Target, a bacterial DUF1801 domain-containing protein: MPMWSSAMVDSVEEFLDDYAPEVRALALGLRALVRKVVPDAAEKLHRPWRTIAYGRTRKFCAIAPHQAWVNLQFHNGATLEDPTGLLEGTGKSMRHVKVTTLADLEDERVATLLRQAAEGAA

Starting nanobody (VHH): QVQLQESGGGLVQAGGSLRLSCTTSGLTSSIKTMSWFRQAPGEEREFVGAINLENGATDYADSVKGRFTISRDNAKNTFYLQMNSLKTEDTAVYYCAAASYNFPHDDEDMDYWGQGTQVTVSS

Predicted starting complex, target first:
Amino acid sequence: MPMWSSAMVDSVEEFLDDYAPEVRALALGLRALVRKVVPDAAEKLHRPWRTIAYGRTRKFCAIAPHQAWVNLQFHNGATLEDPTGLLEGTGKSMRHVKVTTLADLEDERVATLLRQAAEGAA
Amino acid sequence: QVQLQESGGGLVQAGGSLRLSCTTSGLTSSIKTMSWFRQAPGEEREFVGAINLENGATDYADSVKGRFTISRDNAKNTFYLQMNSLKTEDTAVYYCAAASYNFPHDDEDMDYWGQGTQVTVSS
Repeated sequence: MPMWSSAMVDSVEEFLDDYAPEVRALALGLRALVRKVVPDAAEKLHRPWRTIAYGRTRKFCAIAPHQAWVNLQFHNGATLEDPTGLLEGTGKSMRHVKVTTLADLEDERVATLLRQAAEGAA
Repeated sequence: QVQLQESGGGLVQAGGSLRLSCTTSGLTSSIKTMSWFRQAPGEEREFVGAINLENGATDYADSVKGRFTISRDNAKNTFYLQMNSLKTEDTAVYYCAAASYNFPHDDEDMDYWGQGTQVTVSS
């Protein structure tokens, strides 16, 4: 394969190479979930800030990998309905869900939060 | 209780330089971002630049890149905005802001704000 034919490397996948395989898998799983739930979301990588942001008319969430987990951050998280207390955080408006296992990606409450956040950003 | 106070604003000729200060108190380890914003009369507040408090990385709006530099002095609990090669378009009230998340670009994501300092660039 010619070297120049690989110029179309996915920058999010390249960025995630900095992380352990488990964290990379969680982040890619979250990326797939966001794309499934909000297929019209625009994706933007902020390398210095180590986040993958998603927006429609406005931003609504971001994927922030850490050493051993990944946070799914919600820009207006304080306004989201969260009856079981899945959201964490102390910001004025931002909240996050801490994702530590692939099974966490199957939790319908995460998809429900994503739908709410995206609807607020339409 | 986090408090932010800008200083160093004033009148300067185009092509000149000015250094703004943001003095902080009560800044906790949960604060991850310090950003500068500005607002000209009749315009929306716009991002100028930011520093990531965990790793020292900076980011700047395209309109100021190469002319403005953010730095910090931990001993004085102060952040600086060095503004060089000033243009009349840089005239605005400048604000410093802080947030507990690593997302510096939107004023809606900021948790704490200073009162602002006026910068006026004359031709």

The nanobody began across a helical stretch of the target and the neighbouring strands and loops. Binder Thr33 in CDR1 and Ala50, Asn52 and Ala57 in CDR2 gathered around target Pro48 and Trp49. In CDR3, Tyr101 lay against target Gln73, Met94, Arg95 and His96, while Asp106 and Asp109 formed salt bridges with target Lys59.

Residues are numbered sequentially along each chain, not by an antibody scheme, and all edits are to the binder. Every structure and binding effect described here was computed, not measured.

## Mutant 1: F103G

Here F103G lowered predicted binding. The CDR3 phenylalanine had rested against target His46, Ala53, Lys59 and His75, and with glycine in its place no reliable complex emerged. The starting design probably depended on that ring for part of its contact surface. It remained the working design.

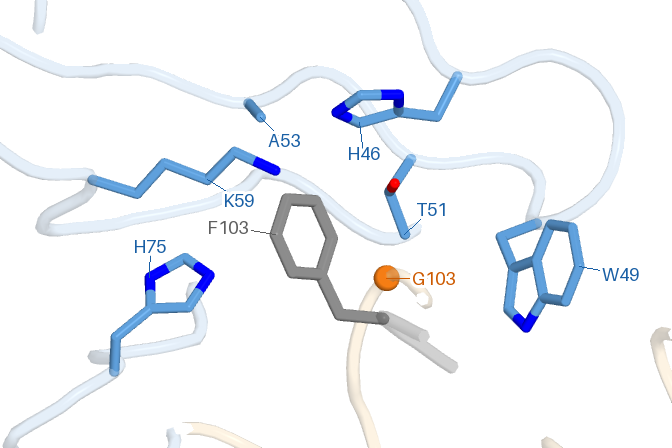
F103G near target His46, Ala53, Lys59 and His75, with the old side chain gray, the new one orange and target residues blue. The close-ups each come from a single predicted structure, whose polar contacts are dashed; the text follows the consensus of the predictions, so the two can differ.

## Mutant 2: N55Y/H105L

Introducing N55Y/H105L gave an improvement in predicted binding. In CDR2, Asn55 had only grazed target Pro48, whereas tyrosine lay against Arg50, a natural partner for an aromatic ring. In CDR3, position 105 traded a faint contact with target His46 for faint ones with Lys59 and Met94. Binder Phe103 now met target Thr51, and the Pro104 backbone hydrogen-bonded to Lys59. Neither edit was tested alone, and both were carried forward.

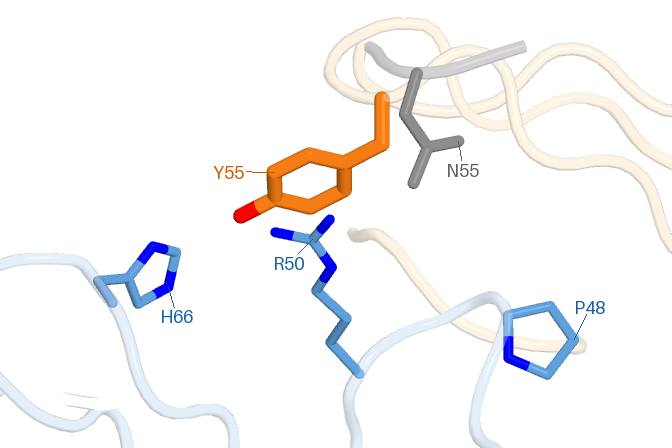
N55Y with target Pro48, Arg50 and His66.

## Mutant 3: Y101R

When Y101R was made in this binder, predicted binding to the target went down sharply. The tyrosine had covered target Gln73, Met94, Arg95 and His96 and hydrogen-bonded to His96. With arginine, the nanobody found no convincing placement. A flexible cation seemed a poor substitute for a flat ring beside Arg95, and the edit was dropped.

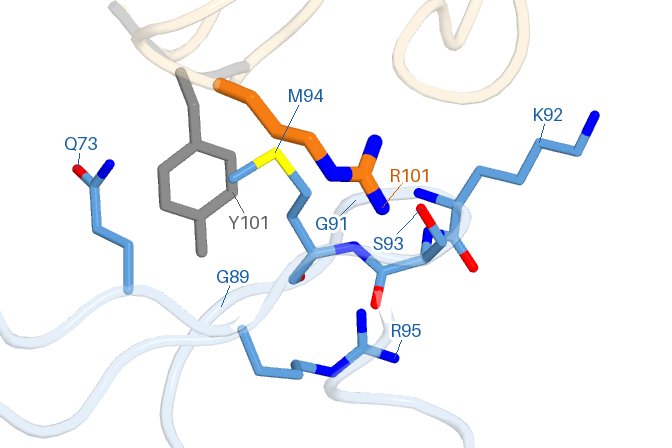
Y101R, laid onto the earlier design's pose, near target Gln73, Met94 and Arg95.

## Mutant 4: N52L/F103L/D109E

Here N52L/F103L/D109E greatly lowered predicted binding. Binder Asn52 had touched target Trp49, Phe103 had touched Thr51, and Asp109 had paired with Lys59 while contacting His75 and Met94. The mutant's position on the target was too uncertain to read new contacts or single out an edit. The working design stayed unchanged.

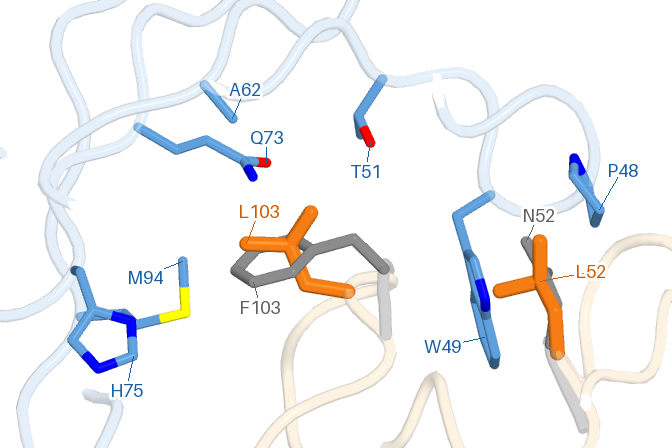
F103L and N52L with target Pro48, Trp49, Thr51 and His75.

## Mutant 5: N52L/A57N/F103G

Introducing N52L/A57N/F103G gave a large improvement in predicted binding. In CDR2, Leu52 kept the contact with target Trp49 and reached Arg50, while Asn57 stayed on Pro48 and added packing and a hydrogen bond to Arg50. Gly103 replaced the ring's contact with target Thr51 by a backbone hydrogen bond.

Elsewhere, binder Lys32 and Glu54 engaged target His66, framework Phe47 met Trp49, and Asp111 let go of Gly91 and Lys92. F103G alone had hurt the starting design, and N52L had been part of mutant 4, so the gain appeared to depend on context. Perhaps a firmer CDR2 hold let CDR3 settle without the ring. All three edits entered the working design.

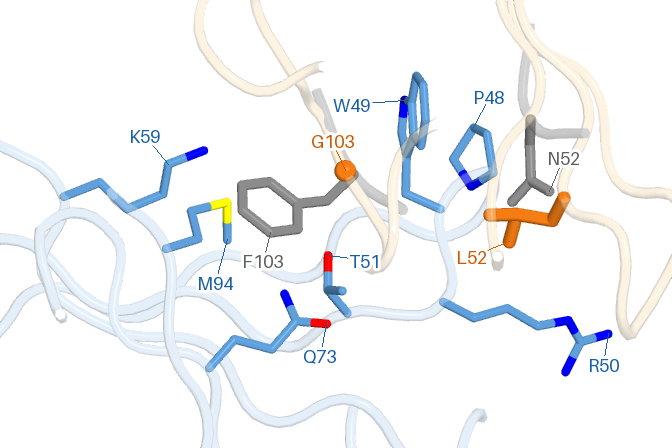
F103G and N52L with target Trp49, Arg50 and Thr51.

## Mutant 6: D109E

With D109E made in this binder, predicted binding to the target went up. The CDR3 aspartate had already lost its salt bridge in the working design and simply lay against target Met94, as did the longer glutamate. Binder Asn57 stopped packing against target Arg50 but kept its hydrogen bond. These contacts did not explain the gain. Glu109 was carried forward.

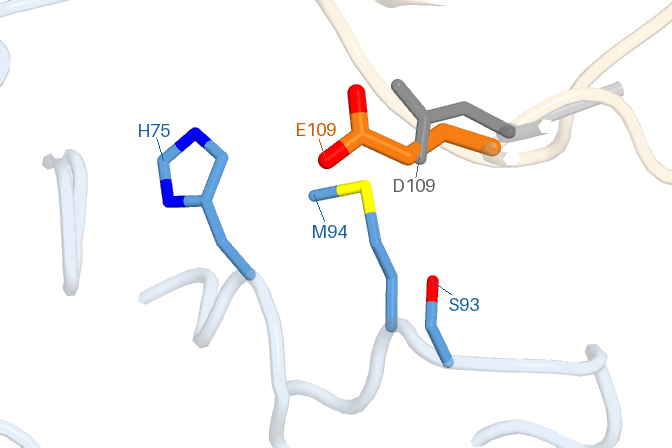
D109E with target His75, Ser93 and Met94.

## Mutant 7: I31T/K32Y/T33V

Here the CDR1 edits I31T/K32Y/T33V lowered predicted binding. Thr31 reached target His66 and Trp69, where isoleucine had made no lasting contact, but Tyr32 lost the lysine's contact with His66. Val33 stayed on Trp49. In CDR3, the hydrogen bonds from Tyr101 to the target Met94 backbone and from Gly103 to Thr51 disappeared, suggesting that changes in one loop had unsettled another. None of the edits was kept.

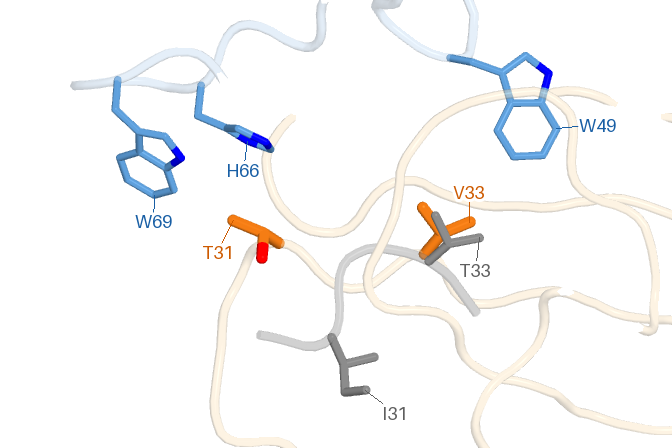
T33V and I31T with target Trp49, His66 and Trp69.

## Mutant 8: D59A/L105F

Introducing D59A/L105F gave a steep decline in predicted binding. Asp59 in CDR2 had contacted target Pro48 and hydrogen-bonded to Trp49, whose indole NH suits a carboxylate. Alanine still touched Trp49 but could not accept that bond. Phe105 left the leucine's place on target Met94 for Trp49, and binder Thr33 lost touch with that tryptophan. Either edit could have been responsible, and both were discarded.

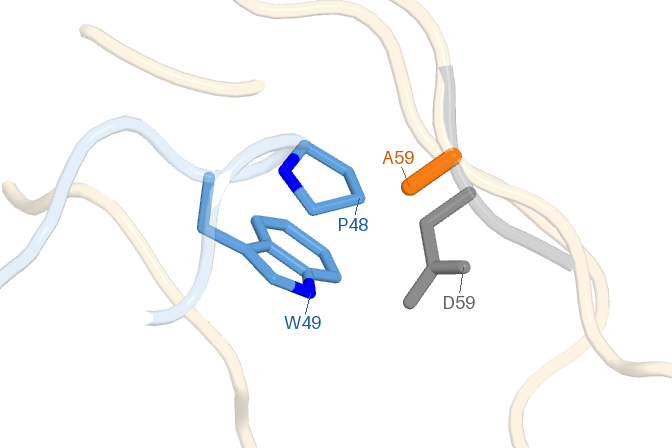
D59A with target Pro48 and Trp49.

## Mutant 9: T33V/S100R

When T33V/S100R was made, predicted binding to the target went down sharply. Val33 remained on target Trp49. In CDR3, Arg100 hydrogen-bonded to target Thr90 where serine had had no regular partner, and Glu109 gained a salt bridge with Lys59. However, binder Lys32 and Glu54 stopped packing against target His66, and Asn57 lost its bond to Arg50. The new polar contacts apparently did not compensate, and the pair was dropped.

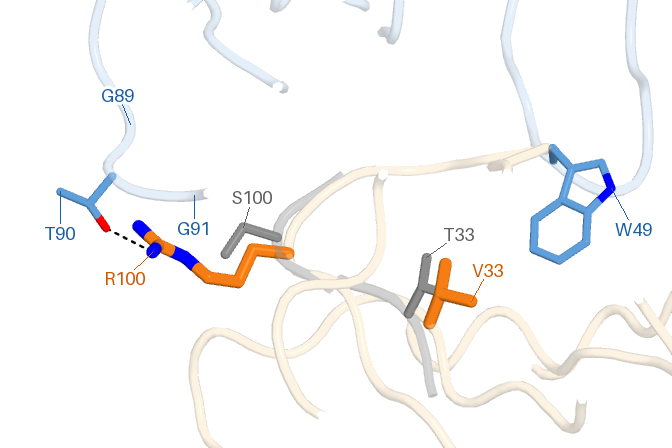
T33V and S100R with target Trp49, Gly89, Thr90 and Gly91.

## Mutant 10: K32Y

Here K32Y lowered predicted binding. The tyrosine kept the lysine's contact with target His66 and added Trp69, but binder Thr33 came away from Trp49, Asn57 stopped packing on Pro48, and Tyr101 left Gln73. As in mutant 7, the bulky ring may have disturbed the fit beyond its own position. Lys32 stayed.

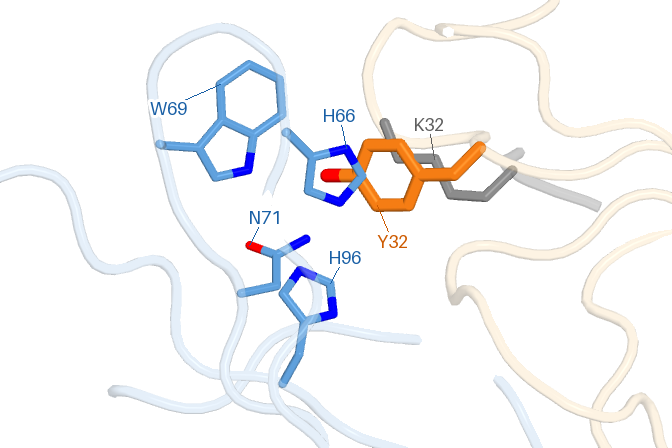
K32Y with target His66, Trp69, Asn71 and His96.

## Mutant 11: L52F/Y101K/E109S

Introducing L52F/Y101K/E109S gave a large decline in predicted binding, and no dependable bound arrangement. The edits removed Leu52 from target Trp49 and Arg50, Tyr101 from its patch around His96, and Glu109 from Met94. A cation at 101 recalled mutant 3, though the other edits could also have contributed. The working design was retained.

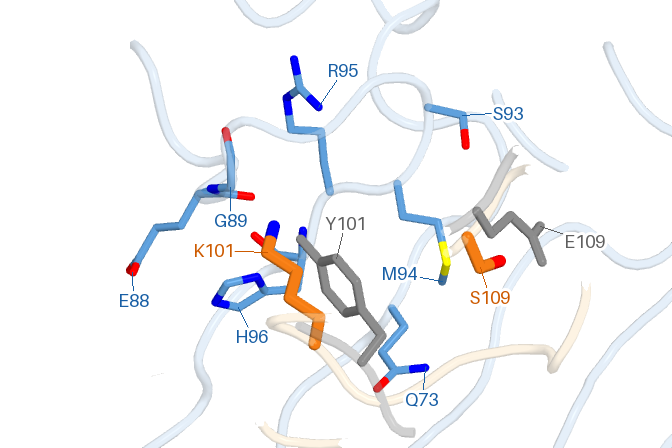
Y101K and E109S, laid onto the earlier design's pose, near target Gln73, Met94, Arg95 and His96.

## Mutant 12: Y55I/P104V

With Y55I/P104V in this binder, predicted binding to the target fell a long way. Ile55 still lay against target Arg50, as tyrosine had. Pro104 had nestled against His46 and Trp49 with its backbone bonded to Lys59, whereas valine contacted only Met94. Binder Lys32, Phe47 and Leu52 also lost contacts. Proline's rigidity may have shaped CDR3, but its role was not separated from that of Tyr55. Both edits were set aside.

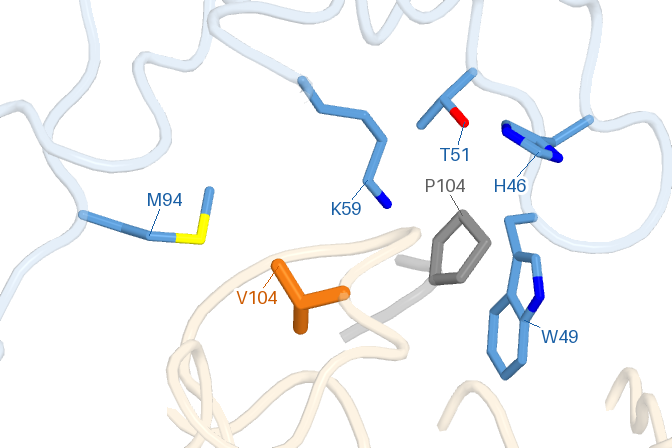
P104V with target His46, Trp49, Lys59 and Met94.

## Mutant 13: D107P

Here D107P lowered predicted binding. Neither residue at this CDR3 position made lasting contact with the target, so the effect was presumably indirect, perhaps through proline's restriction of the backbone. Binder Lys32, Glu54 and Tyr55 gained contacts with target Trp69, Gln67 and Tyr19, respectively, while Thr33 left Trp49 and Asp59 lost its hydrogen bond there. Asp107 was kept.

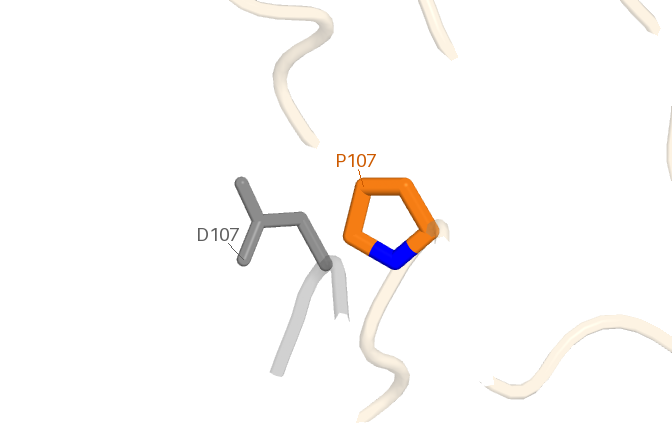
D107P, with no target residue close enough to be drawn.

## Mutant 14: T33V

Introducing T33V alone gave a steep decline in predicted binding. Valine resembles threonine in shape and still touched target Trp49. Yet the hydrogen bond from binder Tyr101 moved from the target Met94 backbone to that of Glu88, and Asn102 left Ala64. The threonine hydroxyl may have helped organize the binder's loops, which would fit the declines in mutants 7 and 9. Thr33 stayed.

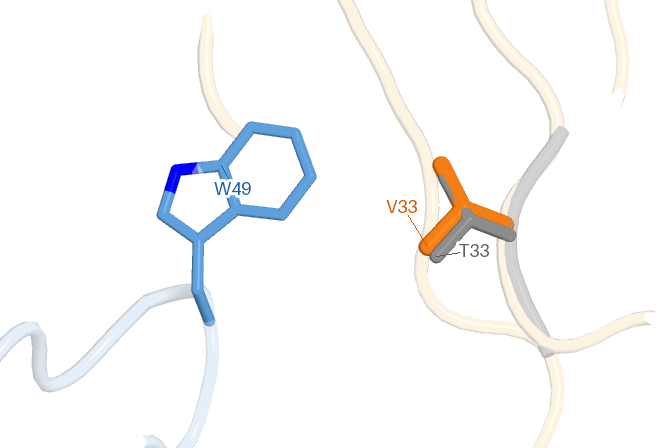
T33V with target Trp49.

## Mutant 15: I31T

When I31T was made alone, predicted binding to the target stayed about the same. Neither side chain consistently reached the target, so the contacts Thr31 had made in mutant 7 seemed to require the neighbouring edits. The working design kept Ile31.

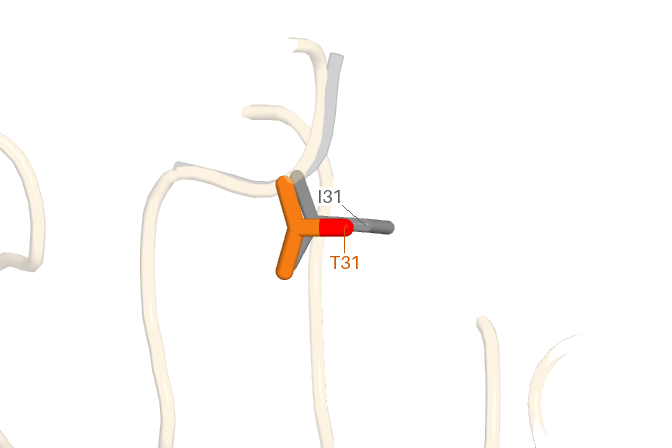
I31T, with no target residue close enough to be drawn.

## Mutant 16: Y101I

Here Y101I lowered predicted binding. Isoleucine retained target Gln73 and Met94 but lost Arg95, His96 and the tyrosine's hydrogen bonds. Binder Asp59 also lost its bond to target Trp49. The decline was milder than with arginine or the lysine-containing mutant, suggesting that a hydrophobic group could do part of the tyrosine's job. The edit was not kept.

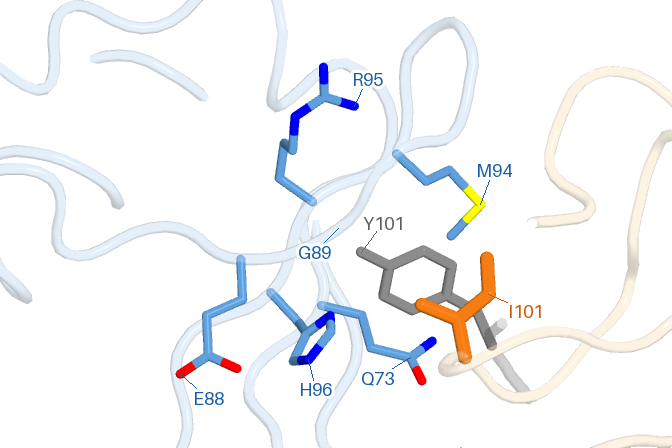
Y101I with target Gln73, Met94, Arg95 and His96.

## Mutant 17: N102H/G103Y

Introducing N102H/G103Y gave a large decline in predicted binding. Asn102 had hydrogen-bonded to the target Trp49 backbone, bonded to Gln73 through its own backbone, and touched Thr51 and Ala64. Histidine met only His66. Tyr103 contacted target His46, Trp49, Lys59 and His75 and hydrogen-bonded to His46, but gave up the glycine's bond to Thr51. Binder Asn57 also lost its bond to Arg50. The larger pair probably displaced a closely fitted turn, and it was discarded.

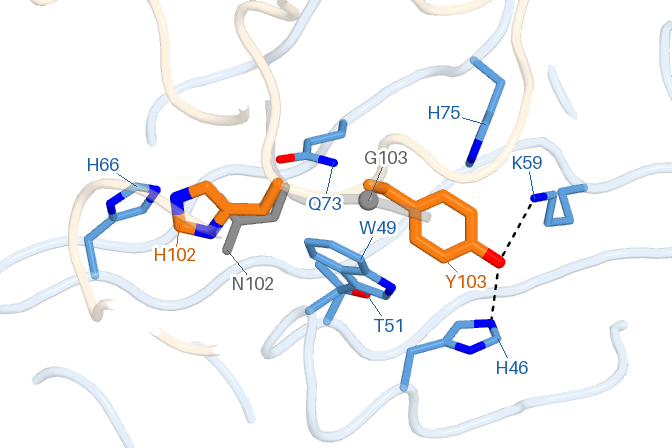
N102H and G103Y with target His46, Trp49, Thr51, His66 and Gln73.

## What the predictions favored

The best design was mutant 6, carrying N52L/N55Y/A57N/F103G/H105L/D109E. It had a confidently modelled interface and was predicted to bind far better than the start.

Final nanobody: QVQLQESGGGLVQAGGSLRLSCTTSGLTSSIKTMSWFRQAPGEEREFVGAILLEYGNTDYADSVKGRFTISRDNAKNTFYLQMNSLKTEDTAVYYCAAASYNGPLDDEEMDYWGQGTQVTVSS

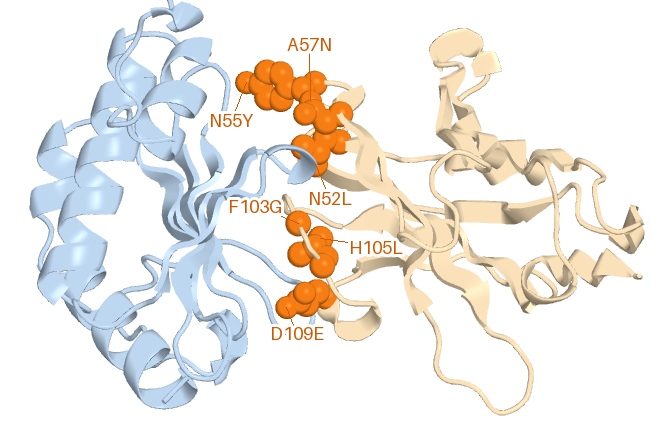
The whole final complex, with the target pale blue, the binder pale orange and side chains that differ from the start as orange spheres.

The predictions favored a binder that surrounded target Pro48, Trp49 and Arg50. Phe47, Ala50 and Leu52 supplied nonpolar surface against Trp49, Tyr55 lay on Arg50, and Asn57 and Asp59 supplied hydrogen bonds. Position 33 preferred threonine to valine, and position 32, beside target His66, preferred lysine to tyrosine.

In CDR3, they favored tyrosine at 101, offering both a ring and hydrogen bonding to the patch around target Met94 and His96. The compact Asn102, Gly103 and Pro104 turn followed, bonding largely through its backbone, although glycine had helped only in company with the CDR2 edits. Leu105 and Glu109 lay against target Met94, with glutamate preferred to aspartate in that setting.

The predictions argued against a positive charge at 101, proline at 107, and the combinations that removed Asp59 or rebuilt the turn at 102 to 104. New contacts at the rim, with target Tyr19, Gln67, Trp69 or Thr90, did not make up for losses in the central interface.